# Minibinder substitutions against a recombination enhancement function domain protein

The target is the recombination enhancement function domain protein from Enterobacteriaceae.

Target sequence: MSASTKNHLNVQYLPFPKRSPPTTEERRIANALGALPCIACYMPGVISNEVSLHHIAGRTAPGCHKKQLPLCRWHHQHAAPAEVREKYPWLVPVHADGVVGSKKEFTLLNKSEMELLADAYEMANIMH

Starting binder sequence: MTPLEKRIVRLMRRLGADDFQISVSLRNKNILIYYLKKQRAKKRKKGEIDENFKEIEKILKILQ

Modelled complex:
């Protein structure tokens, strides 16, 4: 039904990125990753156990449920207080929170998301 | 430790950093640069162009 590439009944029903439930294997992997501490805090040797799972590639790409990072709130979505960030500059979220954080700033002060995923897989003892 | 690393440790201690901050900064050049730039900006805002400020600038020049 879109104007510029237009086949009324056809475009609306094409199976672009499917939002299917995770497979049994994907659930197993996600559960294992979610049981880890924040994988970014672990780099400098800090254990932070309250995590949520960050989808590196978003939630619709093929295999996306296998590419999740356990991150604390300060590394996931929320800027830590300024005085905390002054002492611990790597506490920046991968999802920008105002002017603080971004994938680029997170990578600069921590490590790339794919490197952290490999670390998480190793820590969780997930066969690759 | 290298002479540069000893120099960095001395500077960071004079700036009030604890051993954890120093350890992480020695292992991650980008964190070290970020920390030093923040310290320089604080000193500029306060007008504190002292020996520590000058040492920050020398080390930043080496680190690029």
């Amino acid at each position: 039904m879109s104007a510029s590439t237009k086949n009324h009944l056809n475009v609306q029903y094409l199976p672009f990125p499917k939002r299917s439930p995770p497979t049994t294997e994907e659930r197993r992997i996600a559960n294992a990753l979610g049981a880890l501490p924040c994988i970014a805090c672990y780099m400098p040797g800090v254990i932070s156990n309250e995590v949520s799972l960050h989808h590196i590639a978003g939630r619709t790409a093929p295999g996306c449920h296998k590419k999740q990072l356990p991150l604390c709130r300060w590394h996931h979505q929320h800027a830590a207080p300024a005085e905390v960030r002054e002492k611990y500059p790597w506490l920046v979220p991968v999802h920008a929170d105002g002017v603080v954080g971004s994938k680029k700033e997170f990578t600069l002060l921590n490590k790339s998301e794919m490197e952290l995923l490999a670390d998480a897989y190793e820590m969780a003892n997930i066969m690759h | 430790m290298t002479p540069l690393e000893k120099r960095i440790v001395r500077l960071m201690r004079r700036l009030g950093a604890d051993d954890f901050q120093i350890s992480v900064s020695l292992r991650n050049k980008n964190i070290l640069i970020y920390y030093l730039k923040k310290q320089r900006a604080k000193k500029r805002k306060k007008g504190e162009i002292d020996e520590n400020f000058k040492e920050i600038e020398k080390i930043l020049k080496i680190l690029q």

All structures and binding outcomes here are computational predictions, and none has been measured.

## 1. p.Phe20Tyr

Binder Phe20, in helix 2, rests against target Pro44, Val46, Tyr88 and Trp90. With tyrosine, predicted affinity is essentially unchanged, and the starting design remains the baseline. The ring keeps those partners and adds a hydrogen bond to Trp90. Other contacts form nearby, but binder Lys42 loses its salt bridge to target Glu86, so the changes may offset one another.

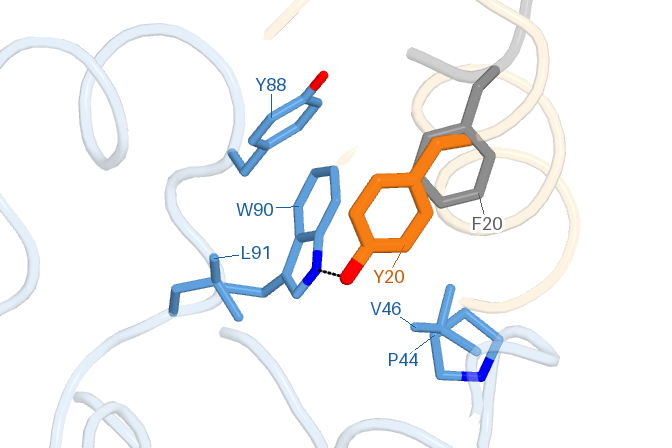
Close-up of p.Phe20Tyr, with the old side chain gray, the new one orange, and target residues including Pro44, Val46, Tyr88 and Trp90 blue. Here and below, any dashes link polar atoms that lie close in one sampled model; the text follows the consensus of the predictions, so the two can differ.

## 2. p.Lys42Tyr

In helix 3, binder Lys42 forms a salt bridge with target Glu86. Predicted affinity is lower for this mutant, which has no reliable bound pose. Tyrosine cannot supply the positive charge, which may contribute to the loss.

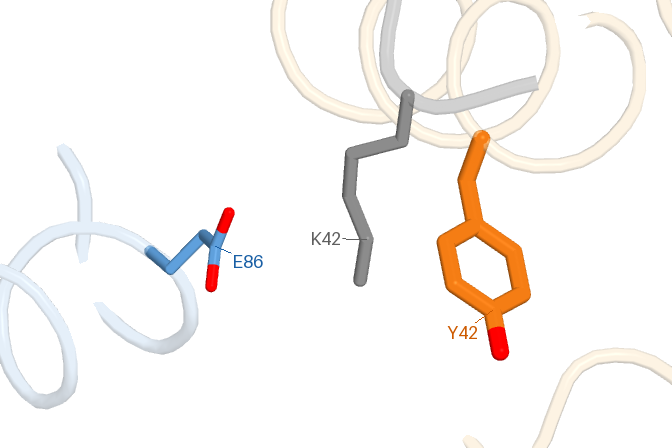
The p.Lys42Tyr substitution beside target Glu86.

## 3. p.Gln21Glu

Binder Gln21, in helix 2, lies against target Lys87. Glutamate brings a large predicted loss. An acid might seem a natural partner for lysine, but no dependable pose emerges. One possibility is repulsion from nearby target Glu86.

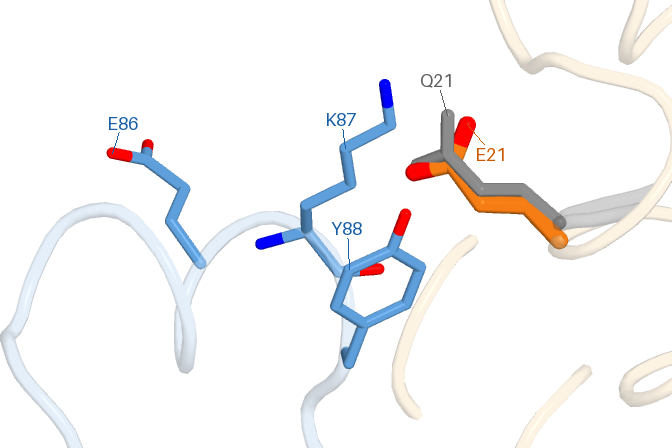
The p.Gln21Glu substitution with target Glu86, Lys87 and Tyr88.

## 4. p.Gln21Met

Methionine replaces the same binder glutamine that touches target Lys87. Predicted affinity is lower, and the new contacts are uncertain. Since an acidic and a nonpolar side chain of similar length both do poorly, charge alone is unlikely to explain this position.

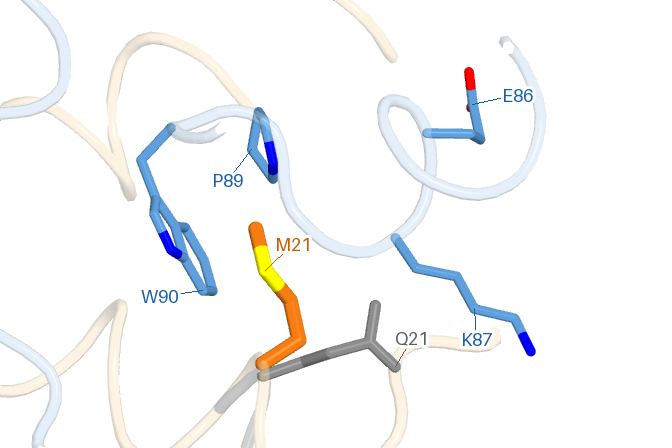
The p.Gln21Met substitution near target Glu86, Lys87, Pro89 and Trp90.

## 5. p.Asp18Ile + p.Phe20Pro + p.Val24Ala

Binder loop residue Asp18 pairs with target Lys87, while Phe20 and Val24 in helix 2 cover the target patch around Pro44 and Trp90. The result is a predicted loss, without a trustworthy pose. Removing a charge, shrinking the hydrophobic surface and putting proline in a helix could each contribute.

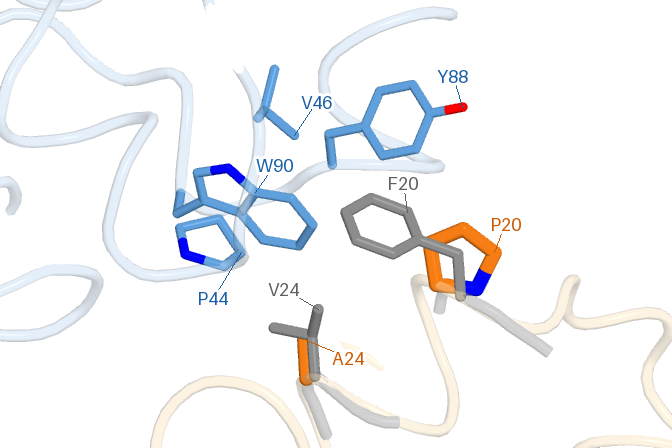
The p.Phe20Pro and p.Val24Ala substitutions overlaid on the baseline pose, with target Pro44, Val46, Tyr88 and Trp90.

## 6. p.Ile31Phe

Binder Ile31, in helix 3, sits against target Pro89 and Trp90. Predicted affinity is much lower with phenylalanine. The side chain is still hydrophobic, so that property seems insufficient here, but the pose is too uncertain to reveal a cause.

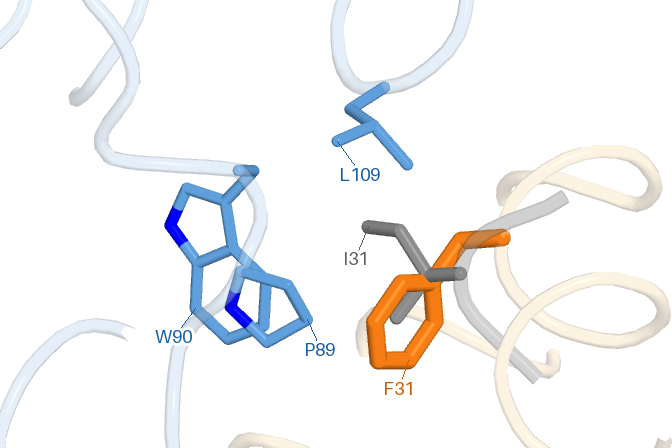
The p.Ile31Phe substitution with target Pro89, Trp90 and Leu109.

## 7. p.Lys42Ile

Binder Lys42, the salt-bridge partner of target Glu86, becomes isoleucine. A large predicted loss follows, and the binder cannot be placed reliably. As with tyrosine, the charge disappears, and a β-branched side chain may also suit the helix less well than lysine.

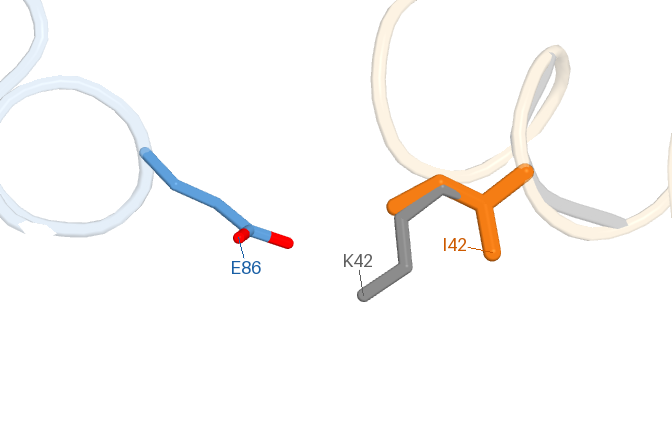
The p.Lys42Ile substitution overlaid on the baseline pose beside target Glu86.

## 8. p.Asn28Glu

Binder loop residue Asn28 only grazes target Leu108, Leu109 and Asn110. This mutant has lower predicted affinity and no well-defined pose. A carboxylate beside two leucines could be costly to shield from water, though no contacts confirm this.

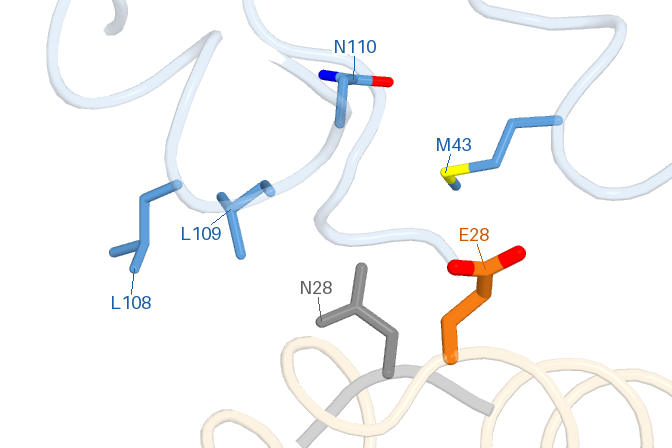
The p.Asn28Glu substitution near target Met43, Leu108, Leu109 and Asn110.

## 9. p.Asn28Phe + p.Asn30Tyr + p.Ile31Met

Binder Asn30, in helix 3, touches target Leu108 and hydrogen-bonds to its backbone. Binder Asn28 skims the same region, and Ile31 meets target Pro89 and Trp90. Predicted affinity is much lower, with the binding arrangement unresolved. Added bulk or loss of the asparagine's hydrogen bond may matter, but the effects cannot be separated.

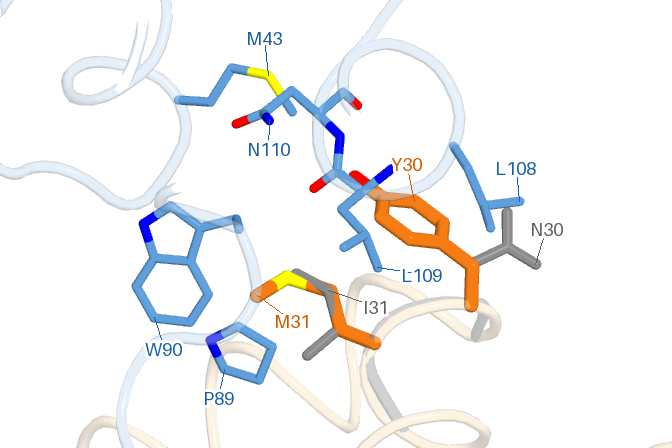
The p.Ile31Met and p.Asn30Tyr substitutions overlaid on the baseline pose, near target Pro89, Trp90, Leu108 and Leu109.

## 10. p.Gln21Arg + p.Val24Thr + p.Ile31Glu

Binder Gln21 touches target Lys87, while binder Val24 and Ile31 both lean on target Trp90. The predicted loss is large, and no convincing pose is found. Arginine may repel Lys87, and threonine and glutamate may be poor partners for the tryptophan ring.

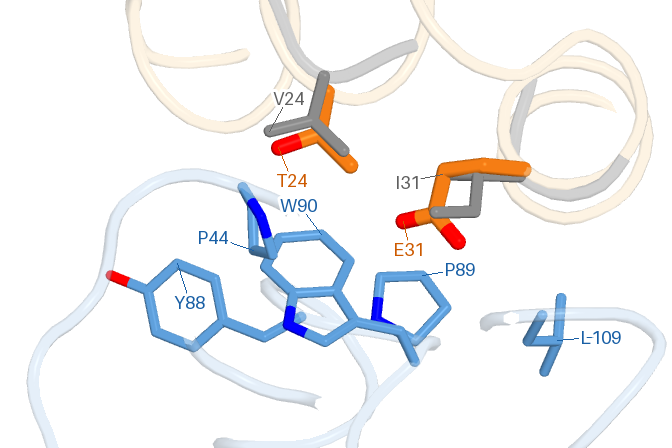
The p.Ile31Glu and p.Val24Thr substitutions overlaid on the baseline pose, near target Pro44, Pro89 and Trp90.

## 11. p.Gln21Ala

Binder Gln21, which contacts target Lys87, is shortened to alanine. Predicted affinity is much higher, and this mutant becomes the baseline.

Ala21 nestles against target Tyr88, and binder Asp18 trades its salt bridge with Lys87 for a hydrogen bond to Tyr88. In helix 3, Ile31 reaches target Leu109 and Tyr34 hydrogen-bonds to target Glu105. A small, helix-friendly residue probably lets the binder settle more snugly, which also fits the results with the longer glutamate and methionine.

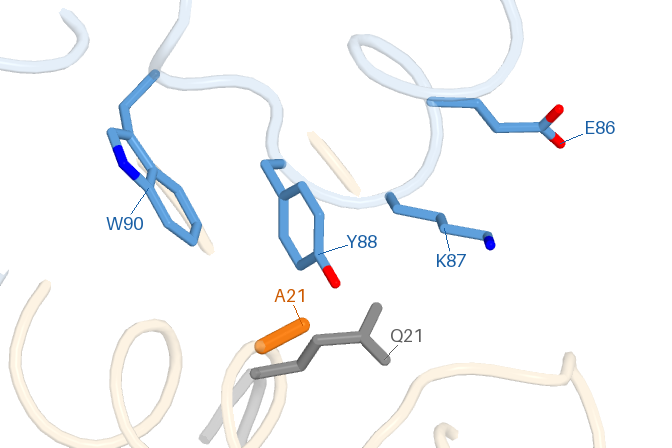
The p.Gln21Ala substitution with target Glu86, Lys87, Tyr88 and Trp90.

## 12. p.Ile31Tyr + p.Gln39Arg + p.Lys42Asn

Along binder helix 3, Ile31 touches target Trp90 and Leu109, while Gln39 and Lys42 engage target Glu86 through a hydrogen bond and a salt bridge. Predicted affinity is about the same, so the baseline stays.

Tyr31 keeps both partners, reaches target Pro44 and hydrogen-bonds to target Asn110, whereas Arg39 and Asn42 scarcely reach Glu86. Gains around position 31 may balance the weaker contact with Glu86, suggesting that the salt bridge is dispensable in some settings.

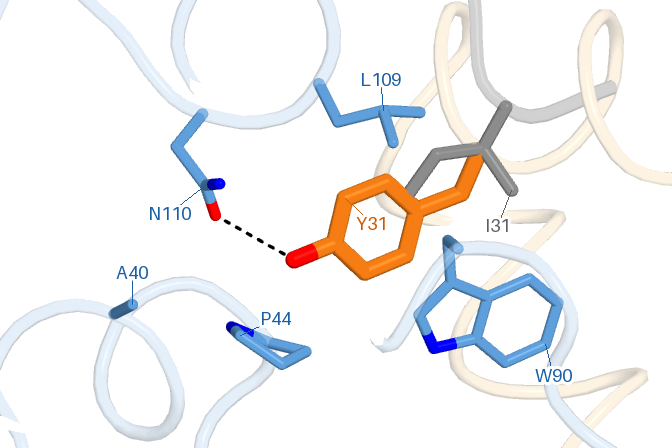
The p.Ile31Tyr substitution with target Pro44, Trp90, Leu109 and Asn110.

## 13. p.Ala21Gln + p.Asn30Asp + p.Lys42Met

Binder Ala21, Asn30 and Lys42 contact target Tyr88, Leu108 and Glu86, respectively. Changing all three gives a large predicted loss and an indeterminate pose. Restoring glutamine plausibly undoes the earlier gain, though the added acid and the missing lysine charge may also count.

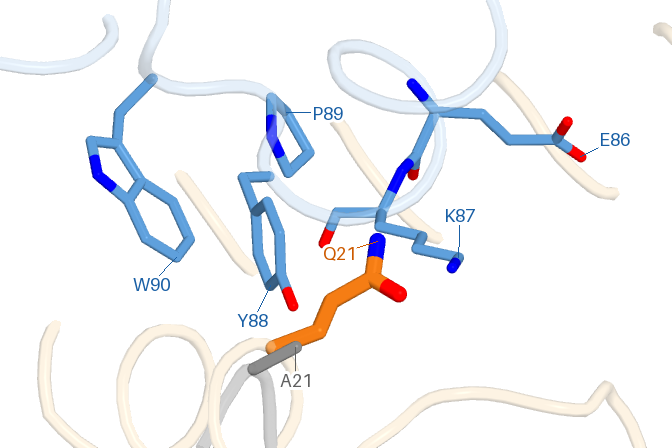
The p.Ala21Gln substitution overlaid on the baseline pose, with target Glu86 through Trp90.

## 14. p.Arg10Lys + p.Phe20Ile + p.Lys43Met

Binder Phe20 lies against target Val46, Tyr88 and Trp90, whereas Arg10 in helix 1 and Lys43 in helix 3 have no consistent target partner. Predicted affinity is lower. Ile20 retains only Trp90, and binder Gln39 loses its hydrogen bond to target Glu86. The missing ring is the likeliest cause, although the other two positions, still off the interface, could act indirectly.

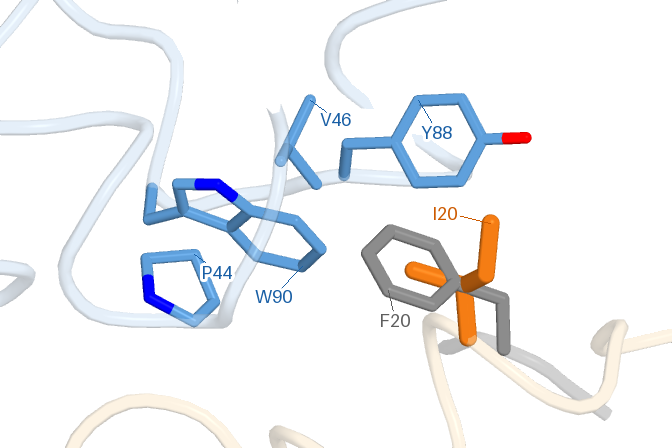
The p.Phe20Ile substitution with target Pro44, Val46, Tyr88 and Trp90.

## 15. p.Tyr35Trp

Binder Tyr35, in helix 3, rests on target Pro89. Tryptophan yields a predicted gain and joins Ala21 in the baseline. It keeps the proline contact and hydrogen-bonds to the backbone of target Glu86, while binder Gln39 loses its bond to that residue. The indole probably suits this spot by offering both a broad face for proline and an NH for a backbone carbonyl.

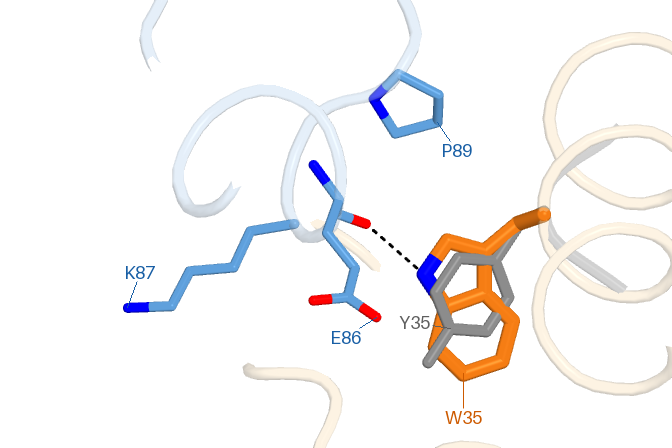
The p.Tyr35Trp substitution beside target Glu86, Lys87 and Pro89.

## 16. p.Asp18Lys + p.Arg27His + p.Asn30His

Binder Asp18 touches and hydrogen-bonds to target Tyr88, Arg27 in helix 2 brushes target Pro44, and Asn30 meets target Leu108. This combination has much lower predicted affinity, and its contacts cannot be assigned reliably. Reversing the charge at position 18, near target Lys87, is a plausible cause, but either histidine could contribute.

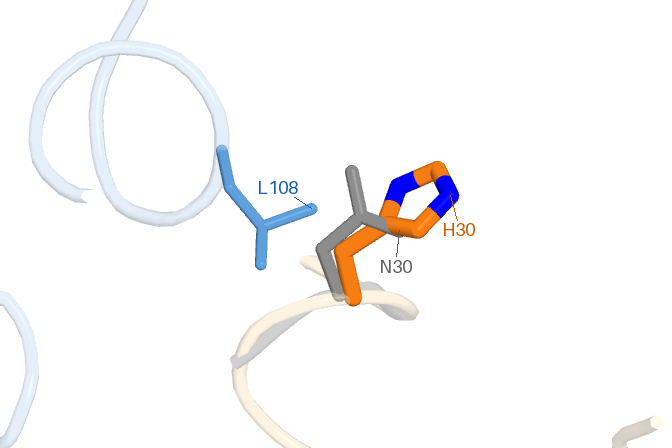
The p.Asn30His substitution overlaid on the baseline pose beside target Leu108.

## 17. p.Asn28His + p.Ile31Lys + p.Gln39Lys

Binder Ile31 sits against target Trp90 and Leu109. Binder Asn28 makes only glancing contact with target Leu109 and Asn110, as does Gln39 with target Glu86. Predicted affinity is higher, and all three substitutions enter the baseline.

Lys31 stays against Trp90 and hydrogen-bonds to the Leu109 backbone. Lys39 forms a salt bridge with Glu86 and bonds to its backbone, while His28 merely skims target Met43 and Pro44. Binder Tyr34 gains packing against target Trp90 and Glu105, and Trp35 moves its hydrogen bond to the target Lys87 backbone. Both lysines look useful, but this mutant alone cannot apportion the credit.

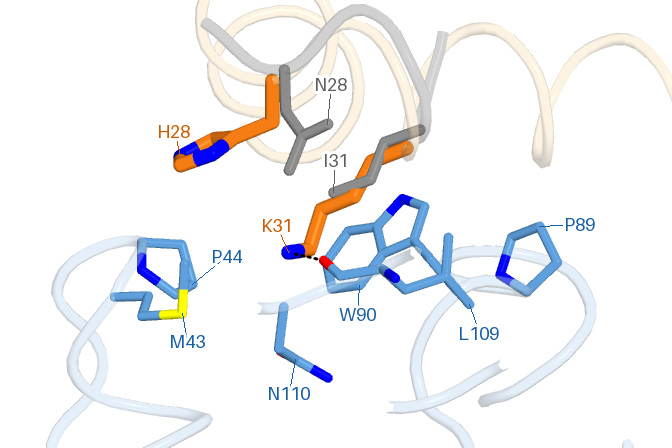
The p.Ile31Lys and p.Asn28His substitutions with target Met43, Pro44, Trp90, Leu109 and Asn110.

## 18. p.Tyr34Gln

Binder Tyr34, in helix 3, spans target Pro89, Trp90, Glu105 and Leu109, and hydrogen-bonds to Glu105. Glutamine gives a predicted loss. It preserves that bond and still touches Pro89 and Leu109, but the packing against Trp90 and Glu105 disappears, as does the bond from binder Lys39 to the target Glu86 backbone. The ring's surface therefore seems to matter beyond its polar tip.

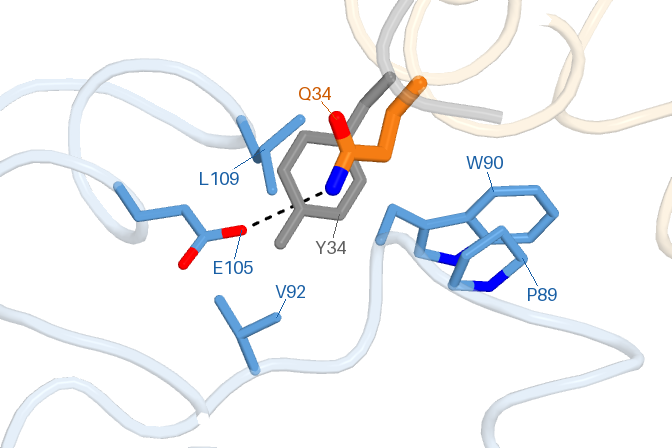
The p.Tyr34Gln substitution with target Pro89, Trp90, Glu105 and Leu109.

## 19. p.Lys31Ile

Binder Lys31, which lies along target Trp90 and bonds to the target Leu109 backbone, reverts to isoleucine. Predicted affinity is lower, so lysine stays. Ile31 touches both residues, but its side chain cannot hydrogen-bond. Binder Tyr34 also loses packing, and Trp35 loses its bond to target Lys87. This reversion isolates a contribution from Lys31, probably because it combines a nonpolar stem with a hydrogen-bonding tip.

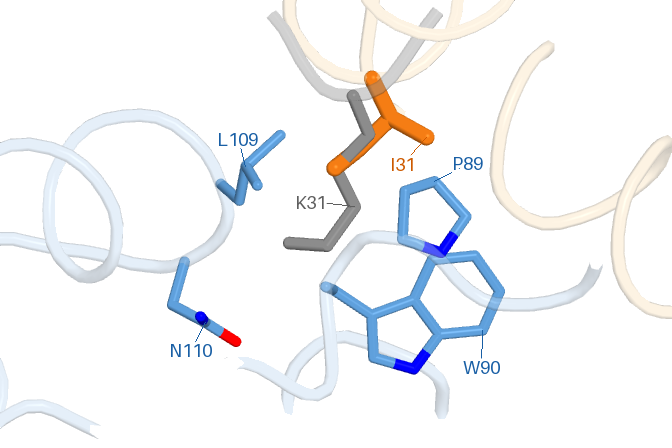
The p.Lys31Ile substitution with target Pro89, Trp90, Leu109 and Asn110.

## Final design and target preferences

The best design is mutant 17, with much higher predicted affinity than the start and a confidently modelled interface. It carries p.Gln21Ala + p.Asn28His + p.Ile31Lys + p.Tyr35Trp + p.Gln39Lys.

Final binder sequence: MTPLEKRIVRLMRRLGADDFAISVSLRHKNKLIYWLKKKRAKKRKKGEIDENFKEIEKILKILQ

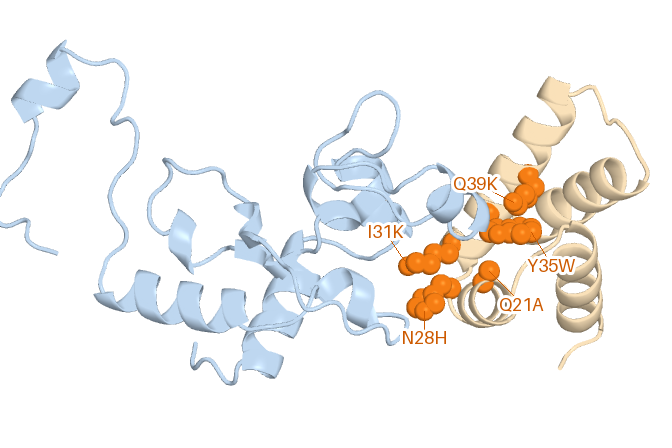
The final complex, with the target pale blue, the binder pale orange and side chains that differ from the start as orange spheres.

The predictions favor a binder that covers target Tyr88, Pro89 and Trp90 closely and adds polar bonds around them. In binder helix 2, that means phenylalanine or tyrosine at 20 and a small alanine at 21. In helix 3, it means lysine at 31 to reach the target backbone, tyrosine at 34 and tryptophan at 35, with lysines at 39 and 42 facing target Glu86. Binder Asp18 and Asn30 supply hydrogen bonds and Val24 adds nonpolar packing, although these, like Lys39, are never tested alone.

The predictions argue against long side chains at binder position 21, removing the rings at 20 or 34, glutamate at 28, phenylalanine at 31, and giving up the charge at 42 without compensating contacts.